# A minibinder against a bacterial SRPBCC domain-containing protein

The binder covered a surface of helix, loops and a little strand on a bacterial SRPBCC domain-containing protein, where hydrophobic side chains lay among charged ones. All structures and outcomes were computed rather than measured, with each mutation judged by how a structure prediction rated the interface.

Target sequence: MNEAVKDELLMNIDQTVEIKAAPEKVFEGLITHLCYMEGEPGKPGLKLKLERKPGGRWYRDLGNDSGHLWGFVQSIKPPTLLEIFGPMMISNPVATHLIVRLAPTPTGTKLVFKNEVFGPVPEEYKDEMKEGMGKGWRQMLDALKRELES

Starting design, 76 residues: GLRVFVLQGDEFARVDADVVDDPAAGLLTFTFTTPLGDELTATVYREDFEGDNNEVVAIIEDPNDDPVAVYIKRVD

Predicted starting complex, target first:
């Protein structure tokens, strides 16, 4: 394996969470949270739309033919698989790969979340960018877990 | 201390932030200038830094512009 190429071309976020809810509920909640990310206290969050089919868009709709394409659904198999490819909110010429796998456990669901970034990202503070993006996804997954287990 | 990083478009940078602490509301408010010259404010809950949690992400939503992600990292 070429470790030097892998280190230069790939920012990799890889998280696992256990949720005490059925895979079907986790899958629906995941999509809900991918389509609304909480903002600052007392302010509106970030709204996105997801067309739930292969080739469906994941995007920010601002109306008036305006918006941001975050990606396309590459694979979807409810309740076990969602895979999306595209740059998300990043305006560097990058591609990101998001894959989420759900597996049933005796007490609920194991959710494995992987997000890879390929392409030119700003080199200064690259580690901080990776850590921050990872924290953003952790905040979302923790919110999903709290919602479903409450 | 706290370090603040901003993701806006194709920029990811550390910024100097003025911090206002409102213990009664349980909020911290950060004011900073982005590399593109925008003056922005991000507010987070103080309690989000409790325990082992050393970083908080806030999204600044603007329906007329790109969202801005603000990463606030506690360093010892």
């Amino acid at each position: 394996m070429n470790e030097a190429v892998k280190d230069e071309l790939l920012m990799n976020i890889d998280q696992t969470v256990e949720i005490k809810a059925a895979p079907e509920k986790v899958f629906e909640g995941l999509i809900t949270h991918l389509c609304y990310m909480e903002g600052e206290p007392g302010k509106p969050g970030l709204k996105l739309k997801l067309e739930r089919k292969p080739g469906g868009r994941w995007y920010r709709d601002l109306g008036n033919d305006s918006g941001h394409l975050w990606g396309f659904v590459q694979s979807i198999k409810p309740p076990t698989l969602l895979e999306i490819f595209g740059p998300m909110m990043i305006s560097n010429p990058v591609a990101t790969h998001l894959i989420v796998r759900l597996a049933p456990t005796p007490t609920g669901t194991k959710l494995v979340f992987k997000n890879e970034v390929f392409g030119p990202v700003p080199e200064e503070y690259k580690d901080e960018m990776k850590e921050g993006m990872g924290k953003g996804w952790r905040q979302m997954l923790d919110a999903l877990k709290r919602e479903l287990e409450s | 201390g706290l370090r603040v990083f901003v993701l806006q478009g194709d920029e990811f940078a550390r910024v100097d932030a003025d911090v206002v602490d409102d213990p009664a509301a349980g909020l911290l408010t950060f004011t900073f200038t982005t590399p593109l010259g925008d003056e922005l404010t991000a507010t987070v809950y103080r309690e989000d830094f409790e325990g082992d949690n050393n970083e908080v992400v806030a999204i600044i939503e603007d329906p007329n512009d790109d969202p801005v992600a603000v990463y606030i990292k506690r360093v010892d």

The binder's first two strands lay against target M89, Y125, E128 and M129. Its sixth and seventh strands met the target helix around K135, and the loop between them reached target R60.

## The Y125 patch and the R60 contact

R14→Y, in the binder's second strand, was predicted to impair binding severely. The arginine had rested against target Y125. With tyrosine, no reliable complex emerged, so the ring's own contacts could not be assessed.

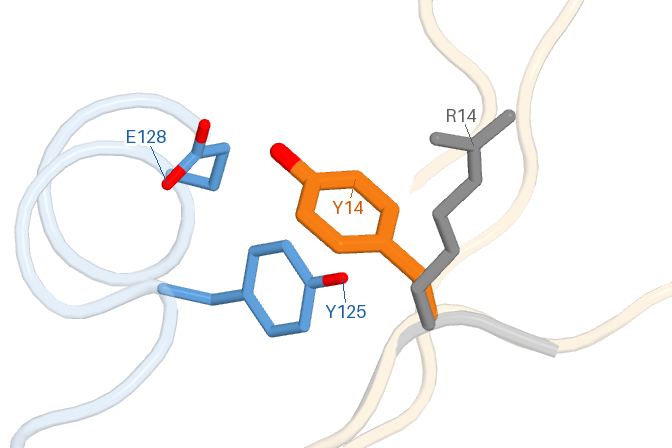
R14→Y overlaid on the earlier pose near target Y125 and E128, with the old side chain gray, the new one orange and target residues blue. In every panel, a dashed line is a polar contact in that particular model; the discussion ignores those that don't recur across predictions.

D65→F also gave a much poorer predicted binder. This loop aspartate had formed a backbone hydrogen bond with target R60, and the variant had no dependable placement. Phenylalanine may have disturbed the loop's shape.

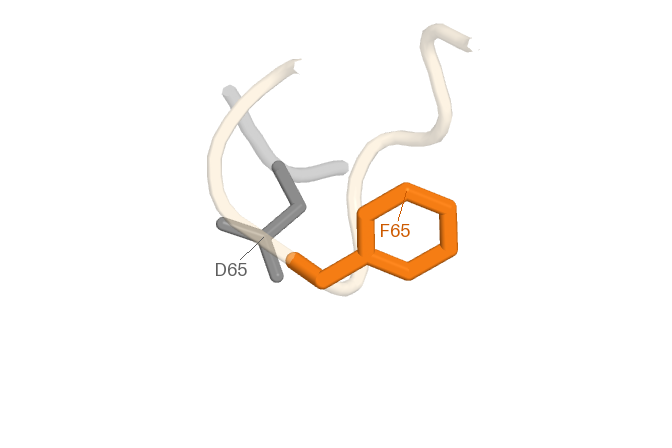
D65→F overlaid on the earlier pose, with no target residue near enough to draw.

Together, L7→Q, D10→S and F12→L were predicted to impair binding greatly. Binder L7 had touched target M89, D10 target S91 and N92, and F12 target Y125, E128 and M129. The complex became uncertain, perhaps through loss of hydrophobic surface, though no single mutation could be blamed.

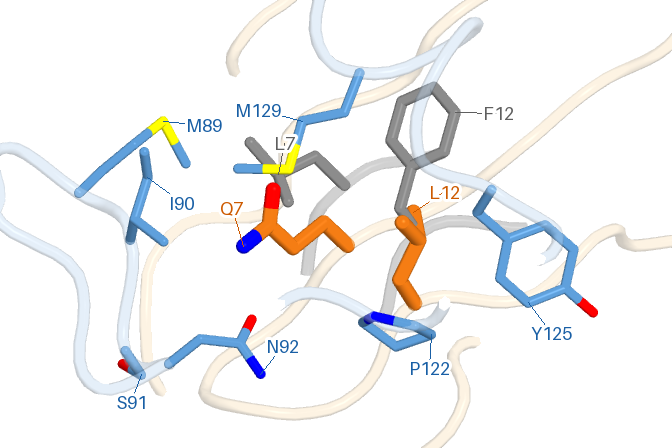
F12→L and L7→Q near target M89, S91, N92, Y125 and M129.

E61→D left predicted binding essentially unchanged. The shorter loop residue touched target L46 instead of G45 but kept the salt bridge to target R60, suggesting that either acid could serve. The starting sequence remained the best design so far.

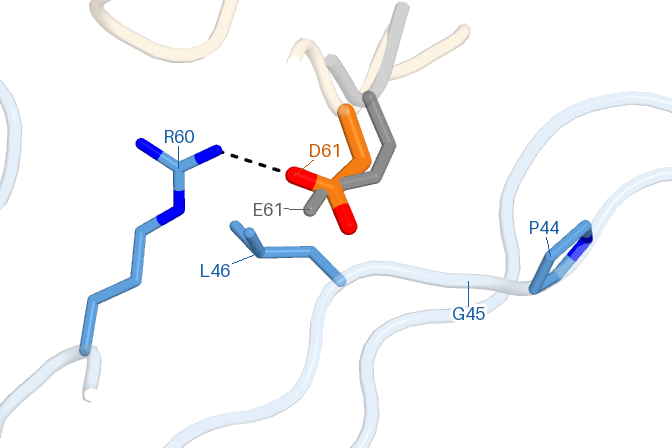
E61→D beside target G45, L46 and R60.

## The E38–P41 loop and the interface edges

T41→S, in the fifth strand, produced a much better predicted binder. Both side chains only grazed target E40, and the contact changes lay elsewhere. Binder I59 gained a backbone-to-backbone hydrogen bond with target E38 and binder I60 settled against target E40, while binder D62 and D65 lost their backbone bonds to target R60. Removing a methyl group may have let the sheet sit differently. This variant became the best design so far.

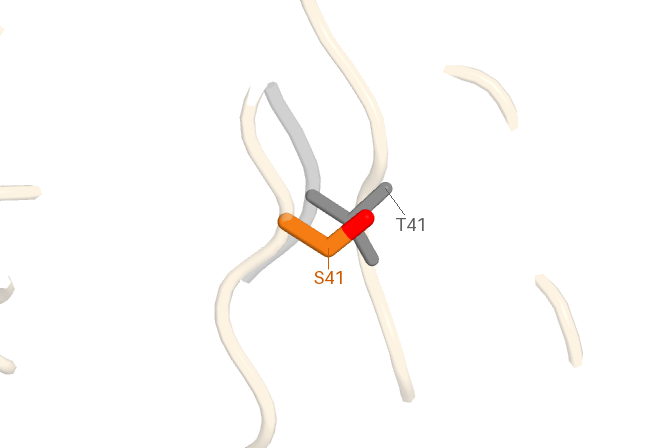
T41→S, with no target residue close enough to appear.

Combining S41→T, E61→V and K73→R yielded a far poorer predicted binder. The mutations reversed the previous gain, removed the acid paired with target R60, and replaced the seventh-strand lysine paired with target E131. No trustworthy pose remained to distinguish their effects.

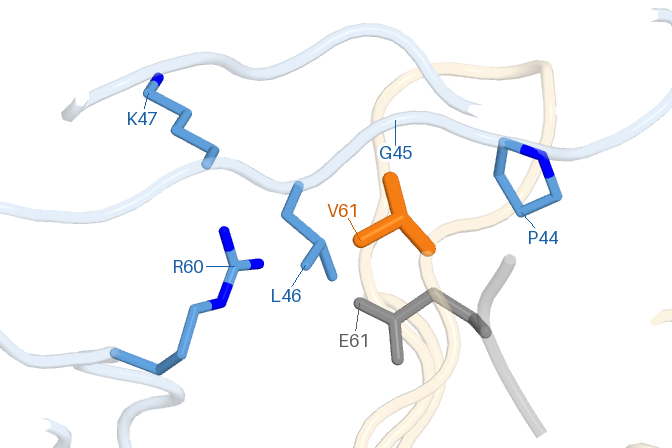
E61→V near target G45, L46 and R60.

F12→W was predicted to impair binding sharply. Phenylalanine in the second strand had nestled against target Y125, E128 and M129, whereas the variant could not be placed with confidence. The larger ring may not have fitted in this sequence context.

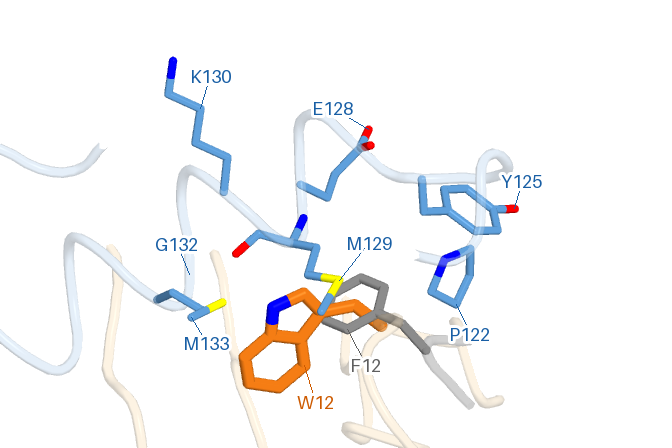
F12→W overlaid on the earlier pose, near target Y125, E128 and M129.

The variant carrying R14→I, E61→Q and P67→T was a much poorer predicted binder. Binder I14 kept target Y125 and added E128. Neutral Q61 lost the salt bridge and scarcely reached target L46 or R60, while binder T67 hydrogen-bonded to R60 and kept target M89 but lost L46. Binder I59 also lost its bond to target E38. The new contacts apparently did not compensate, although the mutations were not separated.

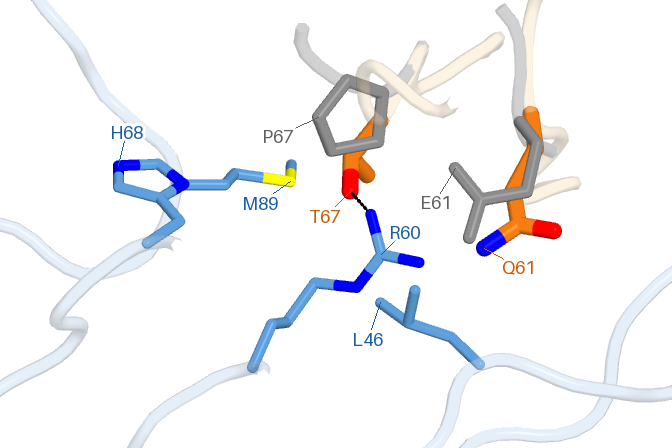
P67→T and E61→Q among target L46, R60, H68 and M89.

On its own, R14→L was predicted to impair binding. Leucine still lay against target Y125, but the binder's I59 and I60 lost their links to target E38 and E40, while D65 regained its bond to target R60. Given the tyrosine result, arginine's charge or flexible length may have mattered more than simple packing.

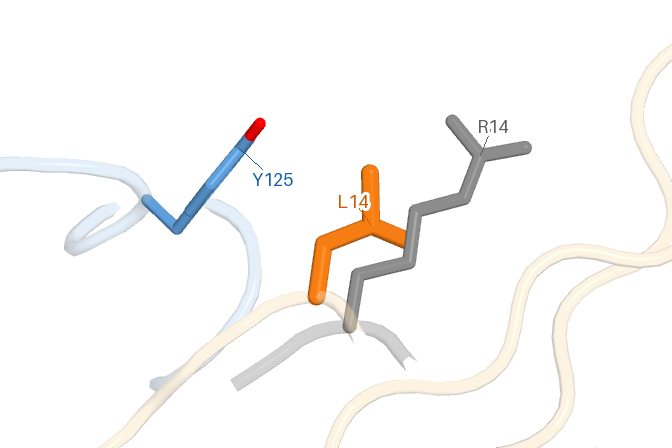
R14→L next to target Y125.

A58→V, in the sixth strand, gave a poorer predicted binder. Alanine had only brushed target E38, G39 and E40. Valine pressed against E40, but the neighbouring binder I59 and I60 lost their contacts with that loop, suggesting that extra bulk held it away.

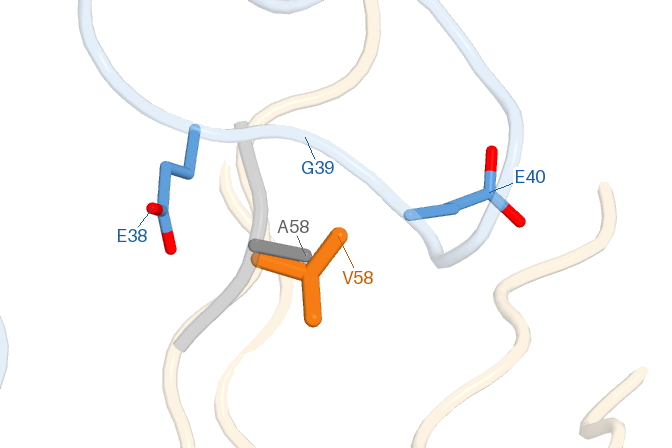
A58→V facing target E38, G39 and E40.

At the same position, A58→P was predicted to impair binding heavily. The light contact with the target loop gave way to an unresolved complex. Proline lacks a backbone NH and restricts backbone geometry, so it may have distorted the strand.

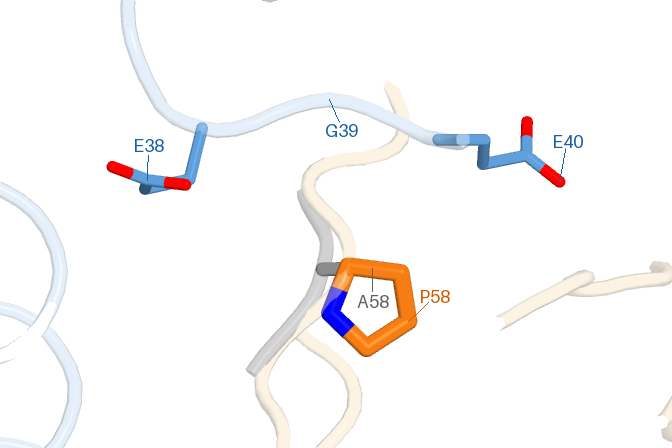
A58→P overlaid on the earlier pose beside target E38, G39 and E40.

With I59→F, predicted binding stayed about level. The ring preserved isoleucine's contacts with target M37 and L46 and the backbone bond to E38, and added packing against target E38 and M89. Binder L27, however, lost target P41. The site seemed to tolerate a larger hydrophobic group without rewarding it, and isoleucine was retained.

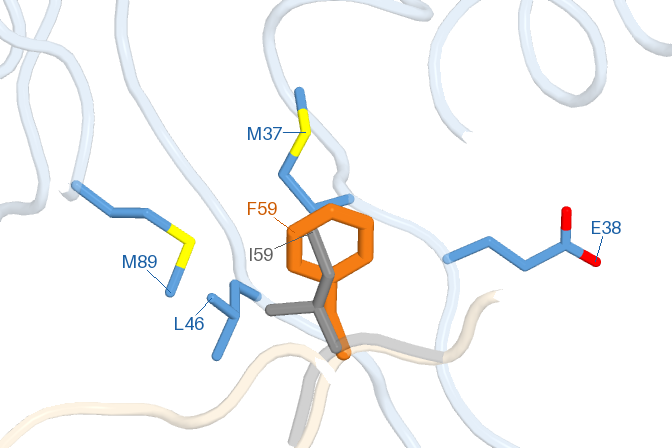
I59→F among target M37, E38, L46 and M89.

## The S91–N92 loop, the helix and Y125

D10→N made a poorer predicted binder. The loop aspartate had touched target S91 and N92, with a backbone hydrogen bond to the latter. Asparagine kept only the N92 packing, and binder I59 lost its bond to target E38. These losses may have contributed, but did not establish a need for negative charge.

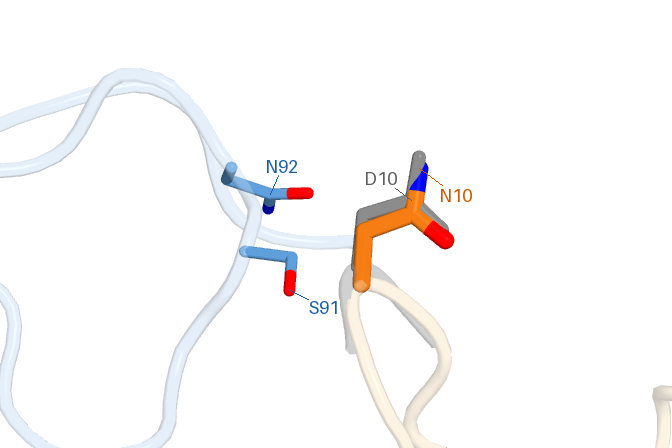
D10→N beside target S91 and N92.

N53→Y was predicted to impair binding drastically. This loop asparagine had hydrogen-bonded to K135 on the target helix, and the variant lacked a credible pose. A bulky ring may have suited that charged edge poorly.

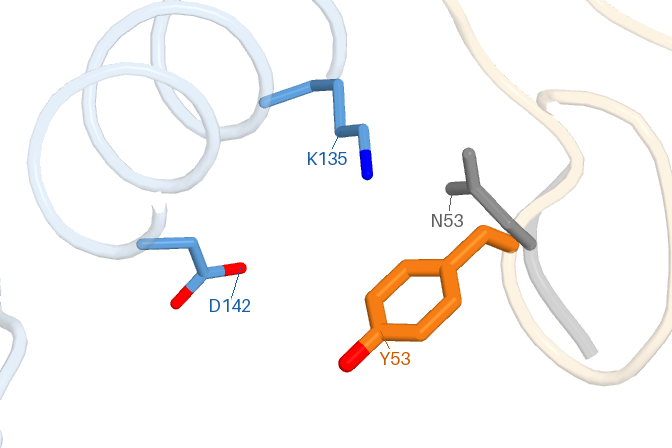
N53→Y overlaid on the earlier pose near target K135 and D142.

Jointly, D10→A, F12→W and A69→V were predicted to improve binding. Binder A10 kept target S91 but gave up N92, and V69 in the seventh strand touched target M89, as alanine had. Binder W12 retained all of phenylalanine's partners and added a hydrogen bond to the backbone of target Y125, plausibly through its indole NH. Elsewhere, binder T43 gained packing on target P41, and binder D62 and D65 regained their bonds to target R60. Binder N53, I59 and I60 lost their links to target K135, E38 and E40, respectively. Since tryptophan alone had fared badly, one or both companion mutations probably helped accommodate it. All three were carried into the best design so far.

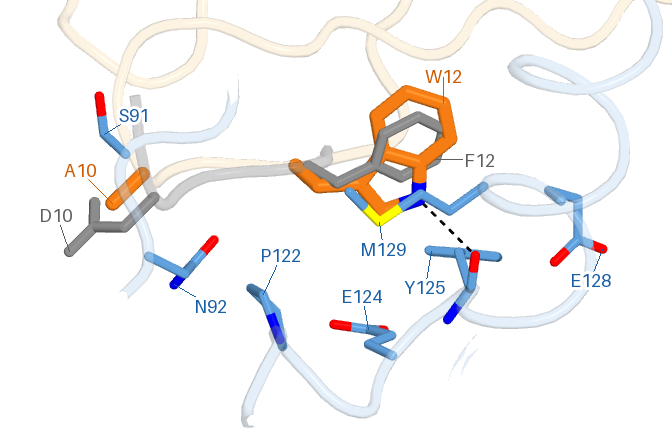
F12→W and D10→A near target S91, N92, Y125, E128 and M129.

The reversion W12→F gave a far poorer predicted binder. Phenylalanine still touched target Y125, E128 and M129, and added P122, but could not form the hydrogen bond. Binder Y71 also lost its packing on target E128 and E131 and its hydrogen bond to E131, although binder N53 bonded to target K135 again. Tryptophan therefore appeared important once A10 and V69 were present.

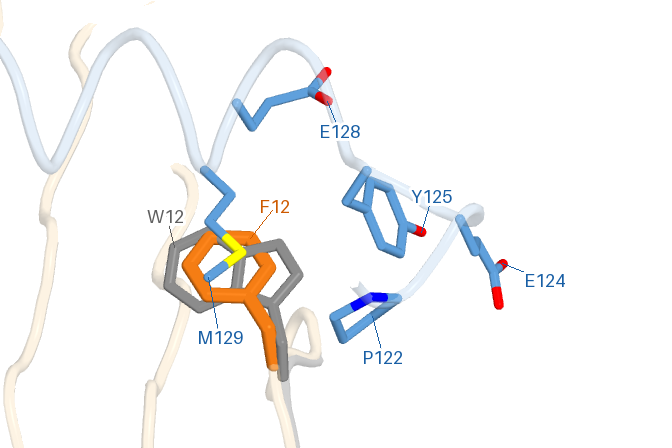
W12→F near target P122, Y125, E128 and M129.

## The assembled interface

The best design overall carried D10→A, F12→W, T41→S and A69→V. It was a much better predicted binder than the starting design, with a confidently modelled interface.

Final sequence: GLRVFVLQGAEWARVDADVVDDPAAGLLTFTFTTPLGDELSATVYREDFEGDNNEVVAIIEDPNDDPVVVYIKRVD

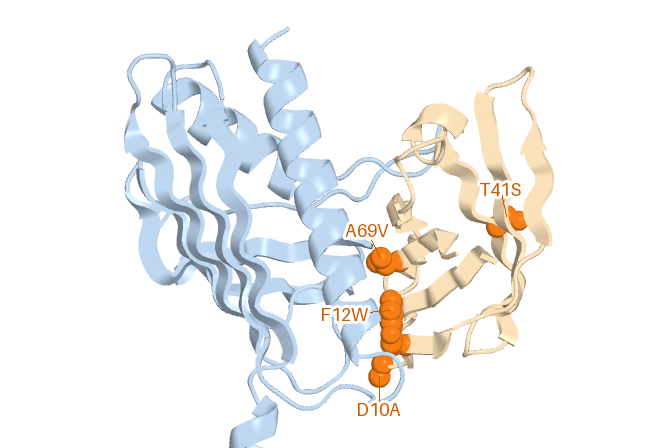
The final complex, with the target pale blue, the binder pale orange and side chains differing from the start as orange spheres.

The predictions favoured aromatic packing on target Y125, E128 and M129, from binder F5 and position 12, with arginine at binder position 14. Tryptophan was preferred at 12 alongside A10 and V69, but disfavoured without them. Hydrophobic binder residues L7, V69 and I59 covered target M89 and L46, with phenylalanine also tolerated at 59. Near the target's E38–P41 loop, small side chains were favoured: serine at binder position 41 and alanine at 58.

The modelled interface also paired an acid at binder position 61 with target R60, and binder Y71 and K73 with target E131, while binder V57 lay along the helix. The individual importance of these contacts was not established. The predictions argued against aromatic replacements at binder positions 14, 53 and 65, leucine at 14, asparagine at 10, and valine or proline at 58. Extra local contacts alone did not ensure better predicted binding.